# Reading an Acidic Edge: A Small Helical Binder on a Cupin Domain

The surface covered here is an edge of a cupin domain, where acidic side chains sit beside a few greasy ones. The target is the (S)-ureidoglycine aminohydrolase cupin domain-containing protein, and its sequence, as modelled, is this:

Target: MIEHNVYFEGKVQSLGFNSDRGEATVGVCEPGTYTVPTDTEEHLTFLSGRGRVKLPDQDWKTINVGDTIVAPAGVEVIWEVAPGADACYFCLFR

The binder is a 64-residue helical minibinder. It begins as:

Starting design: NQEEQQRAAAMARIAELMEKSPRFRRRYARLLRYAERNNPDGEPSVEQLVGFLERFEIMEAIQQ

Everything below, structures and binding outcomes alike, comes from computation; nothing was measured at the bench.

On the target, the strand from Glu3 to Tyr7 runs along one side of the site and continues into a loop at Phe8. Glu23 and Phe93 lie on neighboring strands. Pro37 and Thr38 lead into a loop holding Asp39, Thr40 and Glu41, and Arg94 sits at the far edge.

The binder meets this surface mainly with two helices. Helix 2 brings a row of arginines: Arg23, Arg26, Arg27, Arg30, Arg33 and Arg37. Helix 3 brings Phe52, Arg55, Met59 and Ile62, and a short tail follows with Gln63 and Gln64. The backbones of Ile62 and Gln64 hydrogen-bond to the backbones of the target's Phe8 and Val6.

Each variant below is made from the running best, which is at first the starting design. A mutation is carried forward only when its variant becomes the new running best.

## The arginine row on helix 2

The first variant carries Arg30 to Glu, in the middle of helix 2. The predicted effect of this mutation on binding, judged against the running best, is a large reduction. Arg30 rests against the target's Glu23, Thr40 and Phe93 and forms a salt bridge with Glu23. The model cannot place Glu30 with confidence, so its new contacts are unknown. A likely reason for the loss is charge: an acid now faces an acid. Arg30 stays.

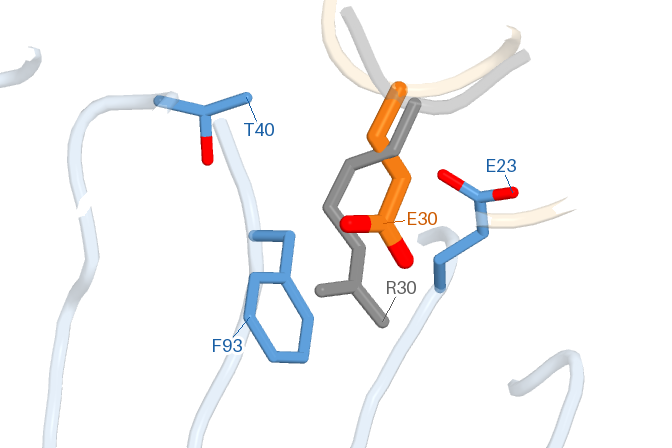
The Arg30 to Glu mutation, with the old side chain in gray, the new one in orange, and the target's Glu23, Thr40 and Phe93 in blue. Dashes in these pictures mark polar contacts in a single prediction; only those that persist from model to model count as bonds in the text.

Next comes Arg26 to Lys, one turn earlier on the same helix. Predicted affinity for this variant goes down. Arg26 lies against the target's Glu3, pairs with it in a salt bridge, and hydrogen-bonds to the backbone of Met1. Lys26 keeps the packing and the salt bridge but loses the hydrogen bond to Met1. Lysine preserves the charge but has fewer groups to hydrogen-bond with, which probably accounts for the drop. Arg26 stays.

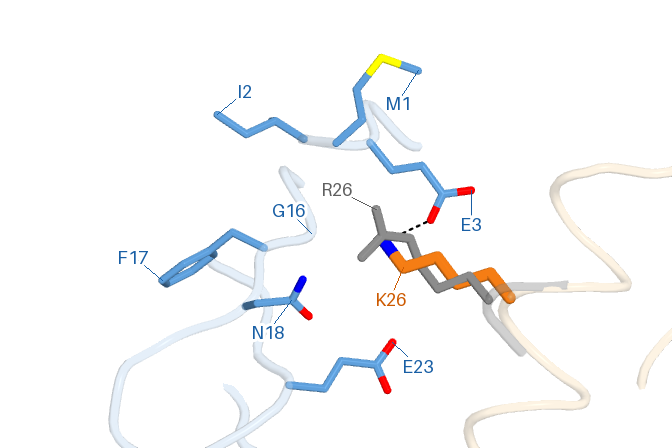
The Arg26 to Lys mutation, near the target's Met1, Glu3 and Glu23.

The third variant has Leu31 to Glu, right beside Arg30. Its modelled engagement of the target wanes sharply. Leu31 only grazes the target's Asp39 and Thr40. Glu31 puts a second negative charge close to Asp39, and repulsion between the two is the probable cost. Elsewhere, the binder's Arg27 loses its hydrogen bond to the target's Tyr7. Leu31 stays.

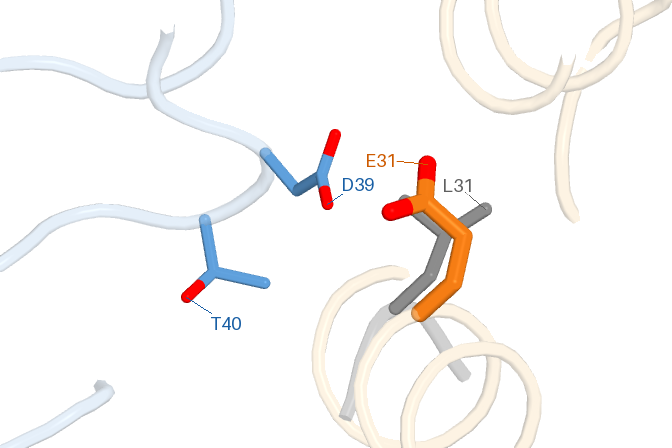
The Leu31 to Glu mutation, beside the target's Asp39 and Thr40.

## Helix 3 and the tail

Two mutations arrive together in the next variant: Phe52 to Tyr, on helix 3, and Gln63 to Arg, in the tail. The variant's computed affinity for the target decreases by a large margin. Phe52 sits against the target's Asp39, while Gln63 hydrogen-bonds to Asn5 and lies against Tyr7. Neither new side chain is placed with confidence, so the contacts do not explain the result, and the pair cannot be split into a harmful and a harmless half. Both original residues stay.

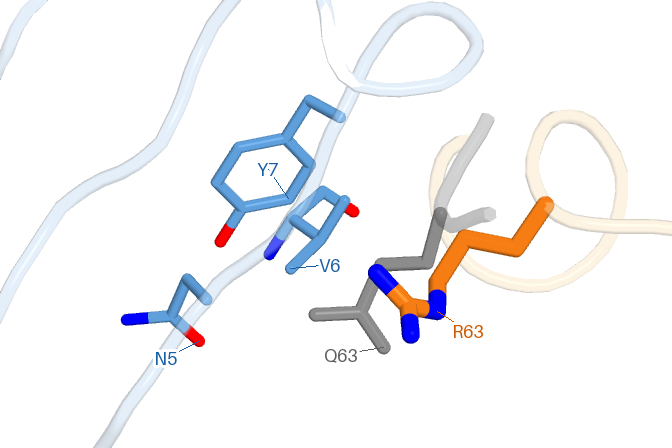
The Gln63 to Arg mutation, with the variant laid onto the earlier design's pose, near the target's Asn5, Val6 and Tyr7.

Another pair follows: Leu31 to Phe, on helix 2, and Arg55 to Tyr, on helix 3. The predicted effect of the two on binding, judged against the running best, is an improvement. Phe31 grazes Asp39 and Thr40 just as Leu31 did. Arg55 had packed against the target's Pro37 and Asp39, with a salt bridge to Asp39 and a hydrogen bond to the backbone of Thr38. Tyr55 gives up both polar links and instead lies across Pro37, Thr38 and Asp39.

The surroundings shift too. The binder's Ile58 now touches Pro37, while Arg27 loses its hydrogen bond to Tyr7, and Arg30 loses its salt bridge with Glu23 and its packing on Thr40. An aromatic ring beside a proline is a plausible source of the gain, but this variant alone cannot say which mutation matters. Phe31 and Tyr55 are both carried forward.

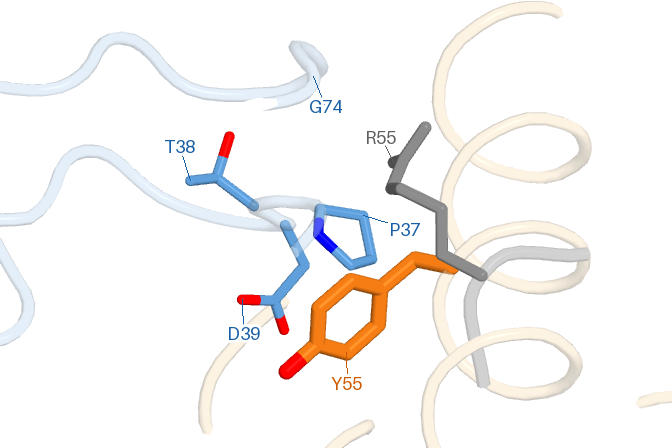
The Arg55 to Tyr mutation, near the target's Pro37, Thr38, Asp39 and Gly74.

## The connecting loop and the tail

The next variant carries Pro40 to Ala, in the loop between helices 2 and 3. Predicted affinity for it stays the same. Neither Pro40 nor Ala40 keeps any steady contact with the target, which fits a neutral result. The mutation is not carried forward.

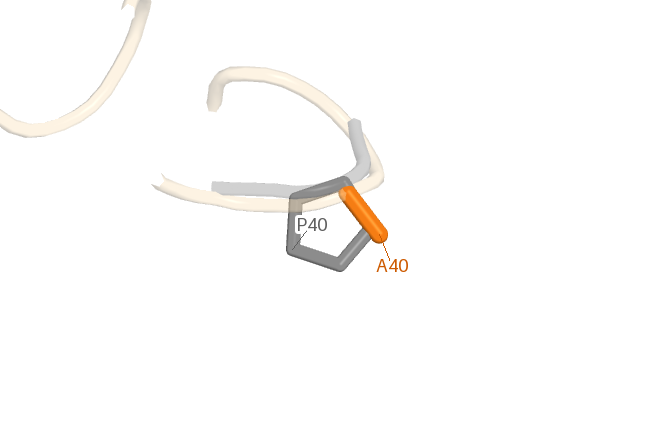
The Pro40 to Ala mutation, with no target residue close enough to be drawn.

Gln63 to Arg now appears by itself, in the tail after helix 3. Modelled engagement of the target by this variant intensifies. In the running best, Gln63 lies against the target's Tyr7, and Arg63 does the same, so the contacts do not explain the gain. The same mutation was part of a losing pair earlier, but there it came with Tyr52 and on a different background. Arg63 is carried forward.

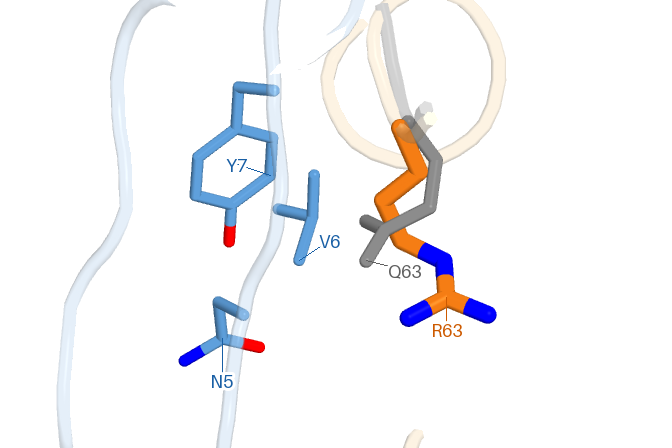
The Gln63 to Arg mutation on its own, near the target's Asn5, Val6 and Tyr7.

## The far end of helix 2

Here the variant has Arg37 to His, close to the end of helix 2. Its predicted affinity for the target decreases. The side chain of Arg37 hydrogen-bonds to the backbone of the target's Arg94. His37 holds no steady contact at all. Histidine is shorter, and the lost hydrogen bond is the likely cost. Arg37 stays.

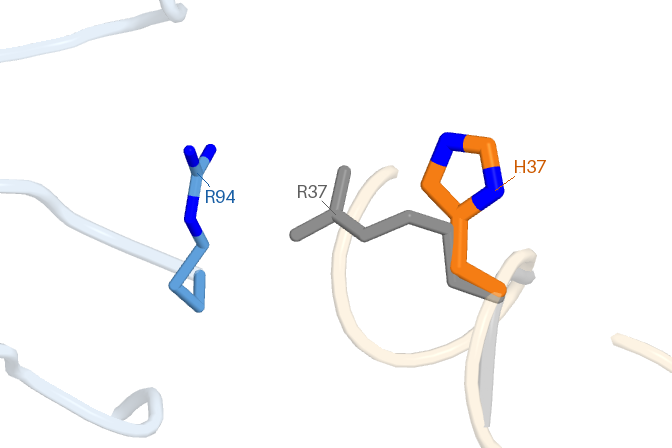
The Arg37 to His mutation, near the target's Arg94.

Its neighbor is the site of the next mutation, Asn38 to Arg. The predicted effect on binding, judged against the running best, is neutral. Asn38 only skims the target's Arg94, whereas Arg38 hydrogen-bonds to that residue's backbone. An added contact with no added affinity may mean that something offsets it, perhaps the closeness of two positive side chains. Asn38 stays.

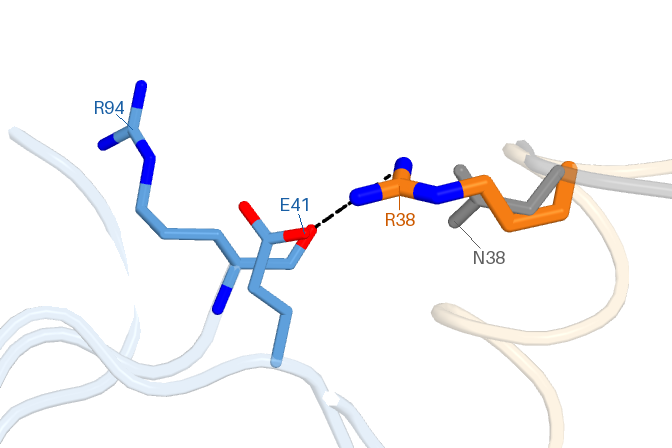
The Asn38 to Arg mutation, near the target's Glu41 and Arg94.

## Arg27, facing Glu3

Back toward the start of helix 2, the next variant carries Arg27 to Lys. Predicted affinity for it goes down steeply. In the running best, Arg27 forms a salt bridge with the target's Glu3. Lys27 loses that partner and makes only a fleeting contact with Asp39. Both side chains are positively charged, so charge alone does not seem to be enough here; the loss of the specific pairing is the probable reason. Arg27 stays.

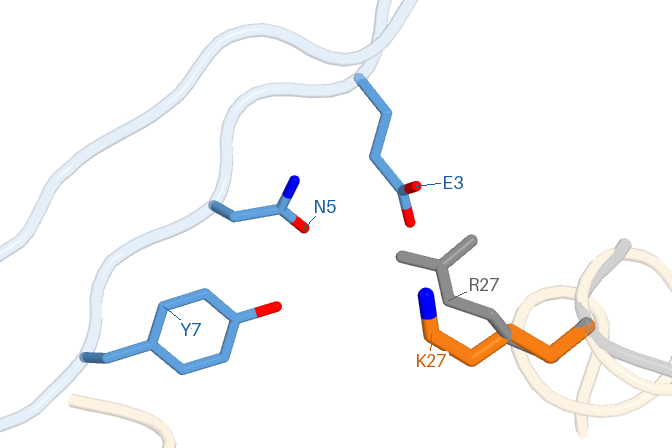
The Arg27 to Lys mutation, near the target's Glu3, Asn5 and Tyr7.

## The proline patch under helix 3

The next variant has Tyr55 to Arg, which restores the starting residue while keeping Phe31 and Arg63. Its modelled engagement of the target wanes. Tyr55 covers Pro37, Thr38 and Asp39. Arg55 touches Pro37 and Gly74, and regains the salt bridge with Asp39 and the hydrogen bond to the backbone of Thr38. Arg30 also recovers its salt bridge with Glu23 and its packing on Thr40, while Phe31 no longer lies against Asp39.

The result is instructive: more polar links, yet weaker predicted binding. Aromatic cover over the proline may be worth more than the links that replace it. Tyr55 stays.

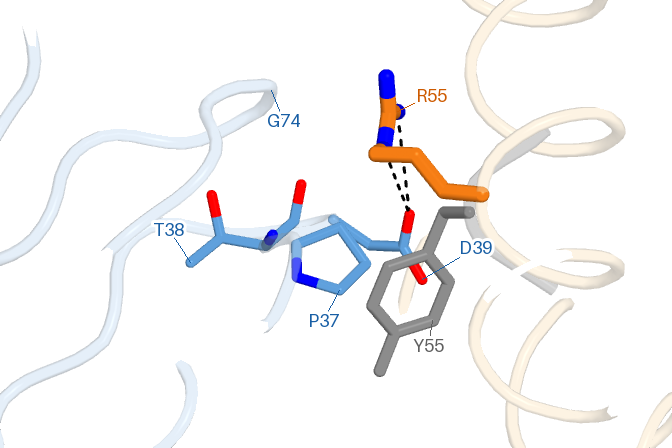
The Tyr55 to Arg mutation, near the target's Pro37, Thr38, Asp39 and Gly74.

Tyr55 to Arg then returns alongside Ile62 to Asn, near the end of helix 3. The double variant's predicted affinity for the target decreases. Arg55 again has its salt bridge with Asp39 and its hydrogen bond to Thr38, and Arg30 again regains Glu23 and Thr40. Asn62 keeps the backbone hydrogen bond with Phe8 and still rests on that residue, but loses Ile62's contact with Tyr7. Phe31 lets go of Asp39, and Ile58 of Pro37. Since Tyr55 to Arg is already costly alone, the share belonging to Asn62 stays open. Tyr55 and Ile62 both stay.

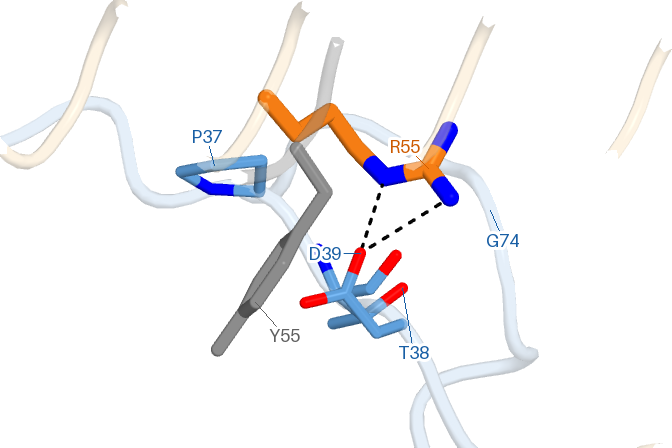
The Tyr55 to Arg mutation as it appears in the double variant, near the target's Pro37, Thr38, Asp39 and Gly74.

## Helix 1, away from the target

This variant carries Met18 to Glu, on helix 1. The predicted effect on binding, judged against the running best, is an improvement. Neither Met18 nor Glu18 has a steady contact with the target. Farther off, Asn38 gains a hydrogen bond to the backbone of Arg94, and Phe31 loses its packing on Asp39. These small, mixed shifts do not clearly explain the gain. Glu18 is carried forward.

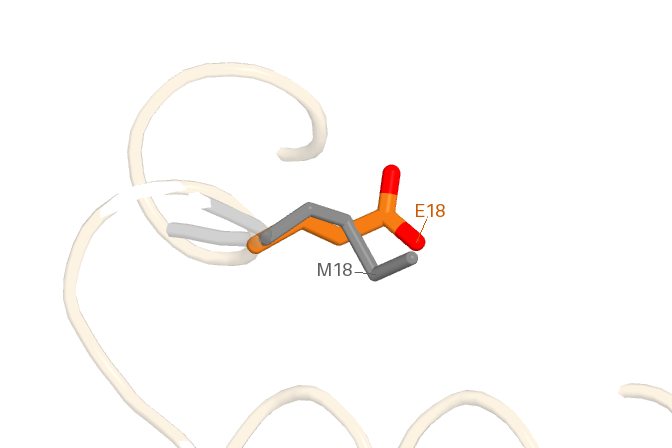
The Met18 to Glu mutation, with no target residue close enough to be drawn.

## Glu23 and the tail beside Tyr7

Two mutations come together next: Arg33 to Leu, on helix 2, and Arg63 to Ala, in the tail. Predicted affinity for this variant goes down. Arg33 forms a salt bridge with the target's Glu23, and Leu33 makes no steady contact. Ala63 still sits against Tyr7, as Arg63 did. Arg26 and Arg30 both pick up salt bridges with Glu23, and Arg26 also hydrogen-bonds to the backbone of Met1, while Asn38 loses its bond to Arg94. The variant removes two positive charges near an acidic surface, a reasonable suspect, but the cost cannot be assigned to either one. Arg33 and Arg63 stay.

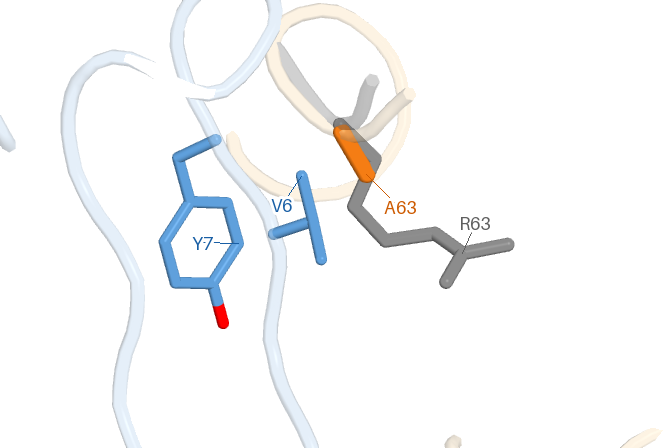
The Arg63 to Ala mutation, near the target's Val6 and Tyr7.

The tail position is tested by itself with Arg63 to Phe. Modelled engagement of the target by this variant wanes sharply. Arg63 lies against Tyr7, and a second aromatic ring might look at home there, yet Phe63 cannot be placed with confidence. The contacts therefore leave the loss unexplained. Arg63 stays.

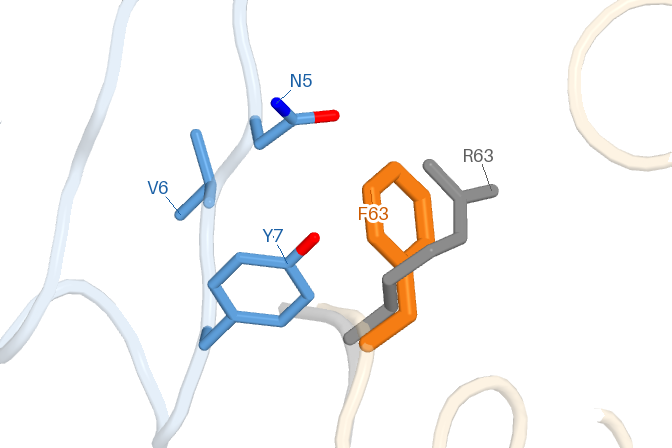
The Arg63 to Phe mutation, near the target's Asn5, Val6 and Tyr7.

## The center of helix 2

The next variant combines Arg26 to Leu and Arg30 to Gly. Its computed affinity for the target decreases by a large margin. Arg26 packs along Glu3 and pairs with it; Arg30 now lies against Glu23 and Phe93 and forms its salt bridge with Asp39. Neither replacement is confidently placed. Two positive charges facing acids are gone, which probably hurts, though the variant does not show how the damage divides. Both arginines stay.

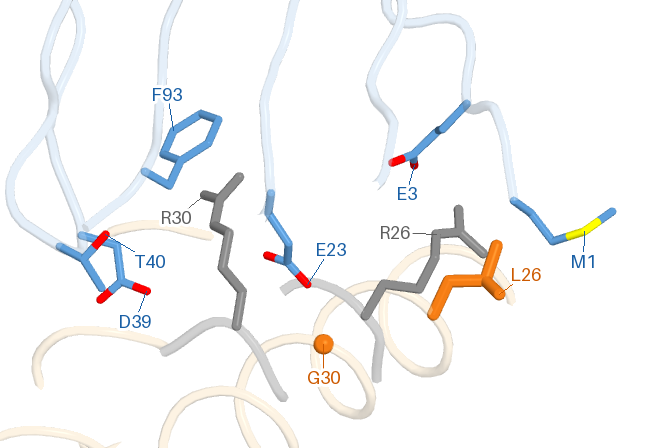
The Arg26 to Leu and Arg30 to Gly mutations, near the target's Met1, Glu3, Glu23, Asp39, Thr40 and Phe93.

Phe31 to Leu follows, restoring the starting residue at that position. The predicted effect on binding, judged against the running best, is a reduction. Leu31 and Phe31 graze the same two residues, Asp39 and Thr40. Around them, Arg30 trades its salt bridge with Asp39 for one with Glu23, and Asn38 loses its hydrogen bond to Arg94. The larger aromatic side chain seems to suit this spot better, though its own contacts barely show why. Phe31 stays.

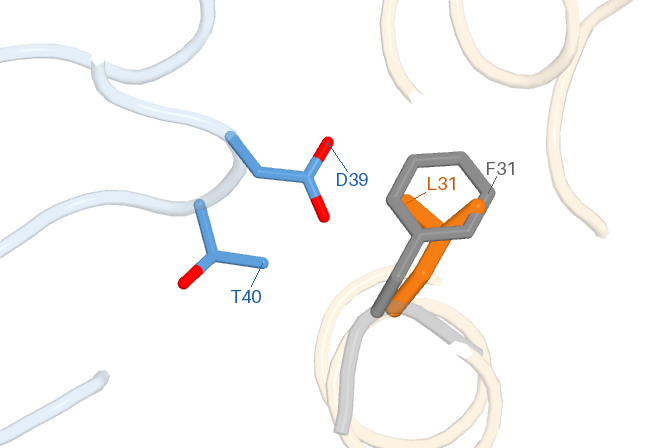
The Phe31 to Leu mutation, near the target's Asp39 and Thr40.

## The final interface

The overall best is the design carrying Met18 to Glu, Leu31 to Phe, Arg55 to Tyr and Gln63 to Arg. Its predicted binding is far better than that of the starting design, and its interface is modelled with confidence.

Final design: NQEEQQRAAAMARIAELEEKSPRFRRRYARFLRYAERNNPDGEPSVEQLVGFLEYFEIMEAIRQ

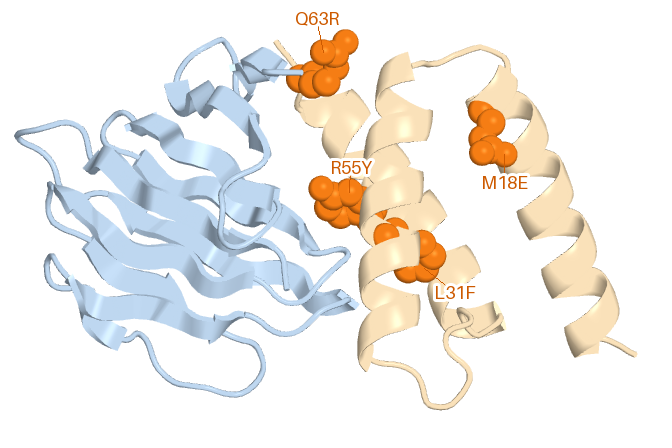
The whole final complex, with the target in pale blue, the binder in pale orange, and the side chains that differ from the start as orange spheres.

## What this target wants from a binder

The predictions favor a helix that presents arginines to the target's acidic residues. Positions 26 and 27 want arginine itself, since lysine is predicted to be worse at both, most severely at 27. Position 30 should not be acidic. Arg33 is probably useful for Glu23, but it was changed only alongside Arg63. At position 37, arginine is favored over histidine for its hold on the backbone of Arg94, while position 38 accepts asparagine or arginine equally.

Near Asp39 and Pro37, the predictions favor aromatic side chains: phenylalanine over leucine at 31, with glutamate to be avoided, and tyrosine over arginine at 55, even though arginine makes more polar links. In the tail, arginine at 63 is favored over glutamine and strongly over phenylalanine; alanine there remains unresolved. So do tyrosine at 52 and asparagine at 62, each seen only in a losing pair, so keeping Phe52 and Ile62 is the cautious choice.

Away from the surface, position 40 tolerates alanine, and glutamate at 18 is predicted to help without touching the target. The broader lesson is to match charge first, then shape, and not to judge a mutation by its number of polar links alone.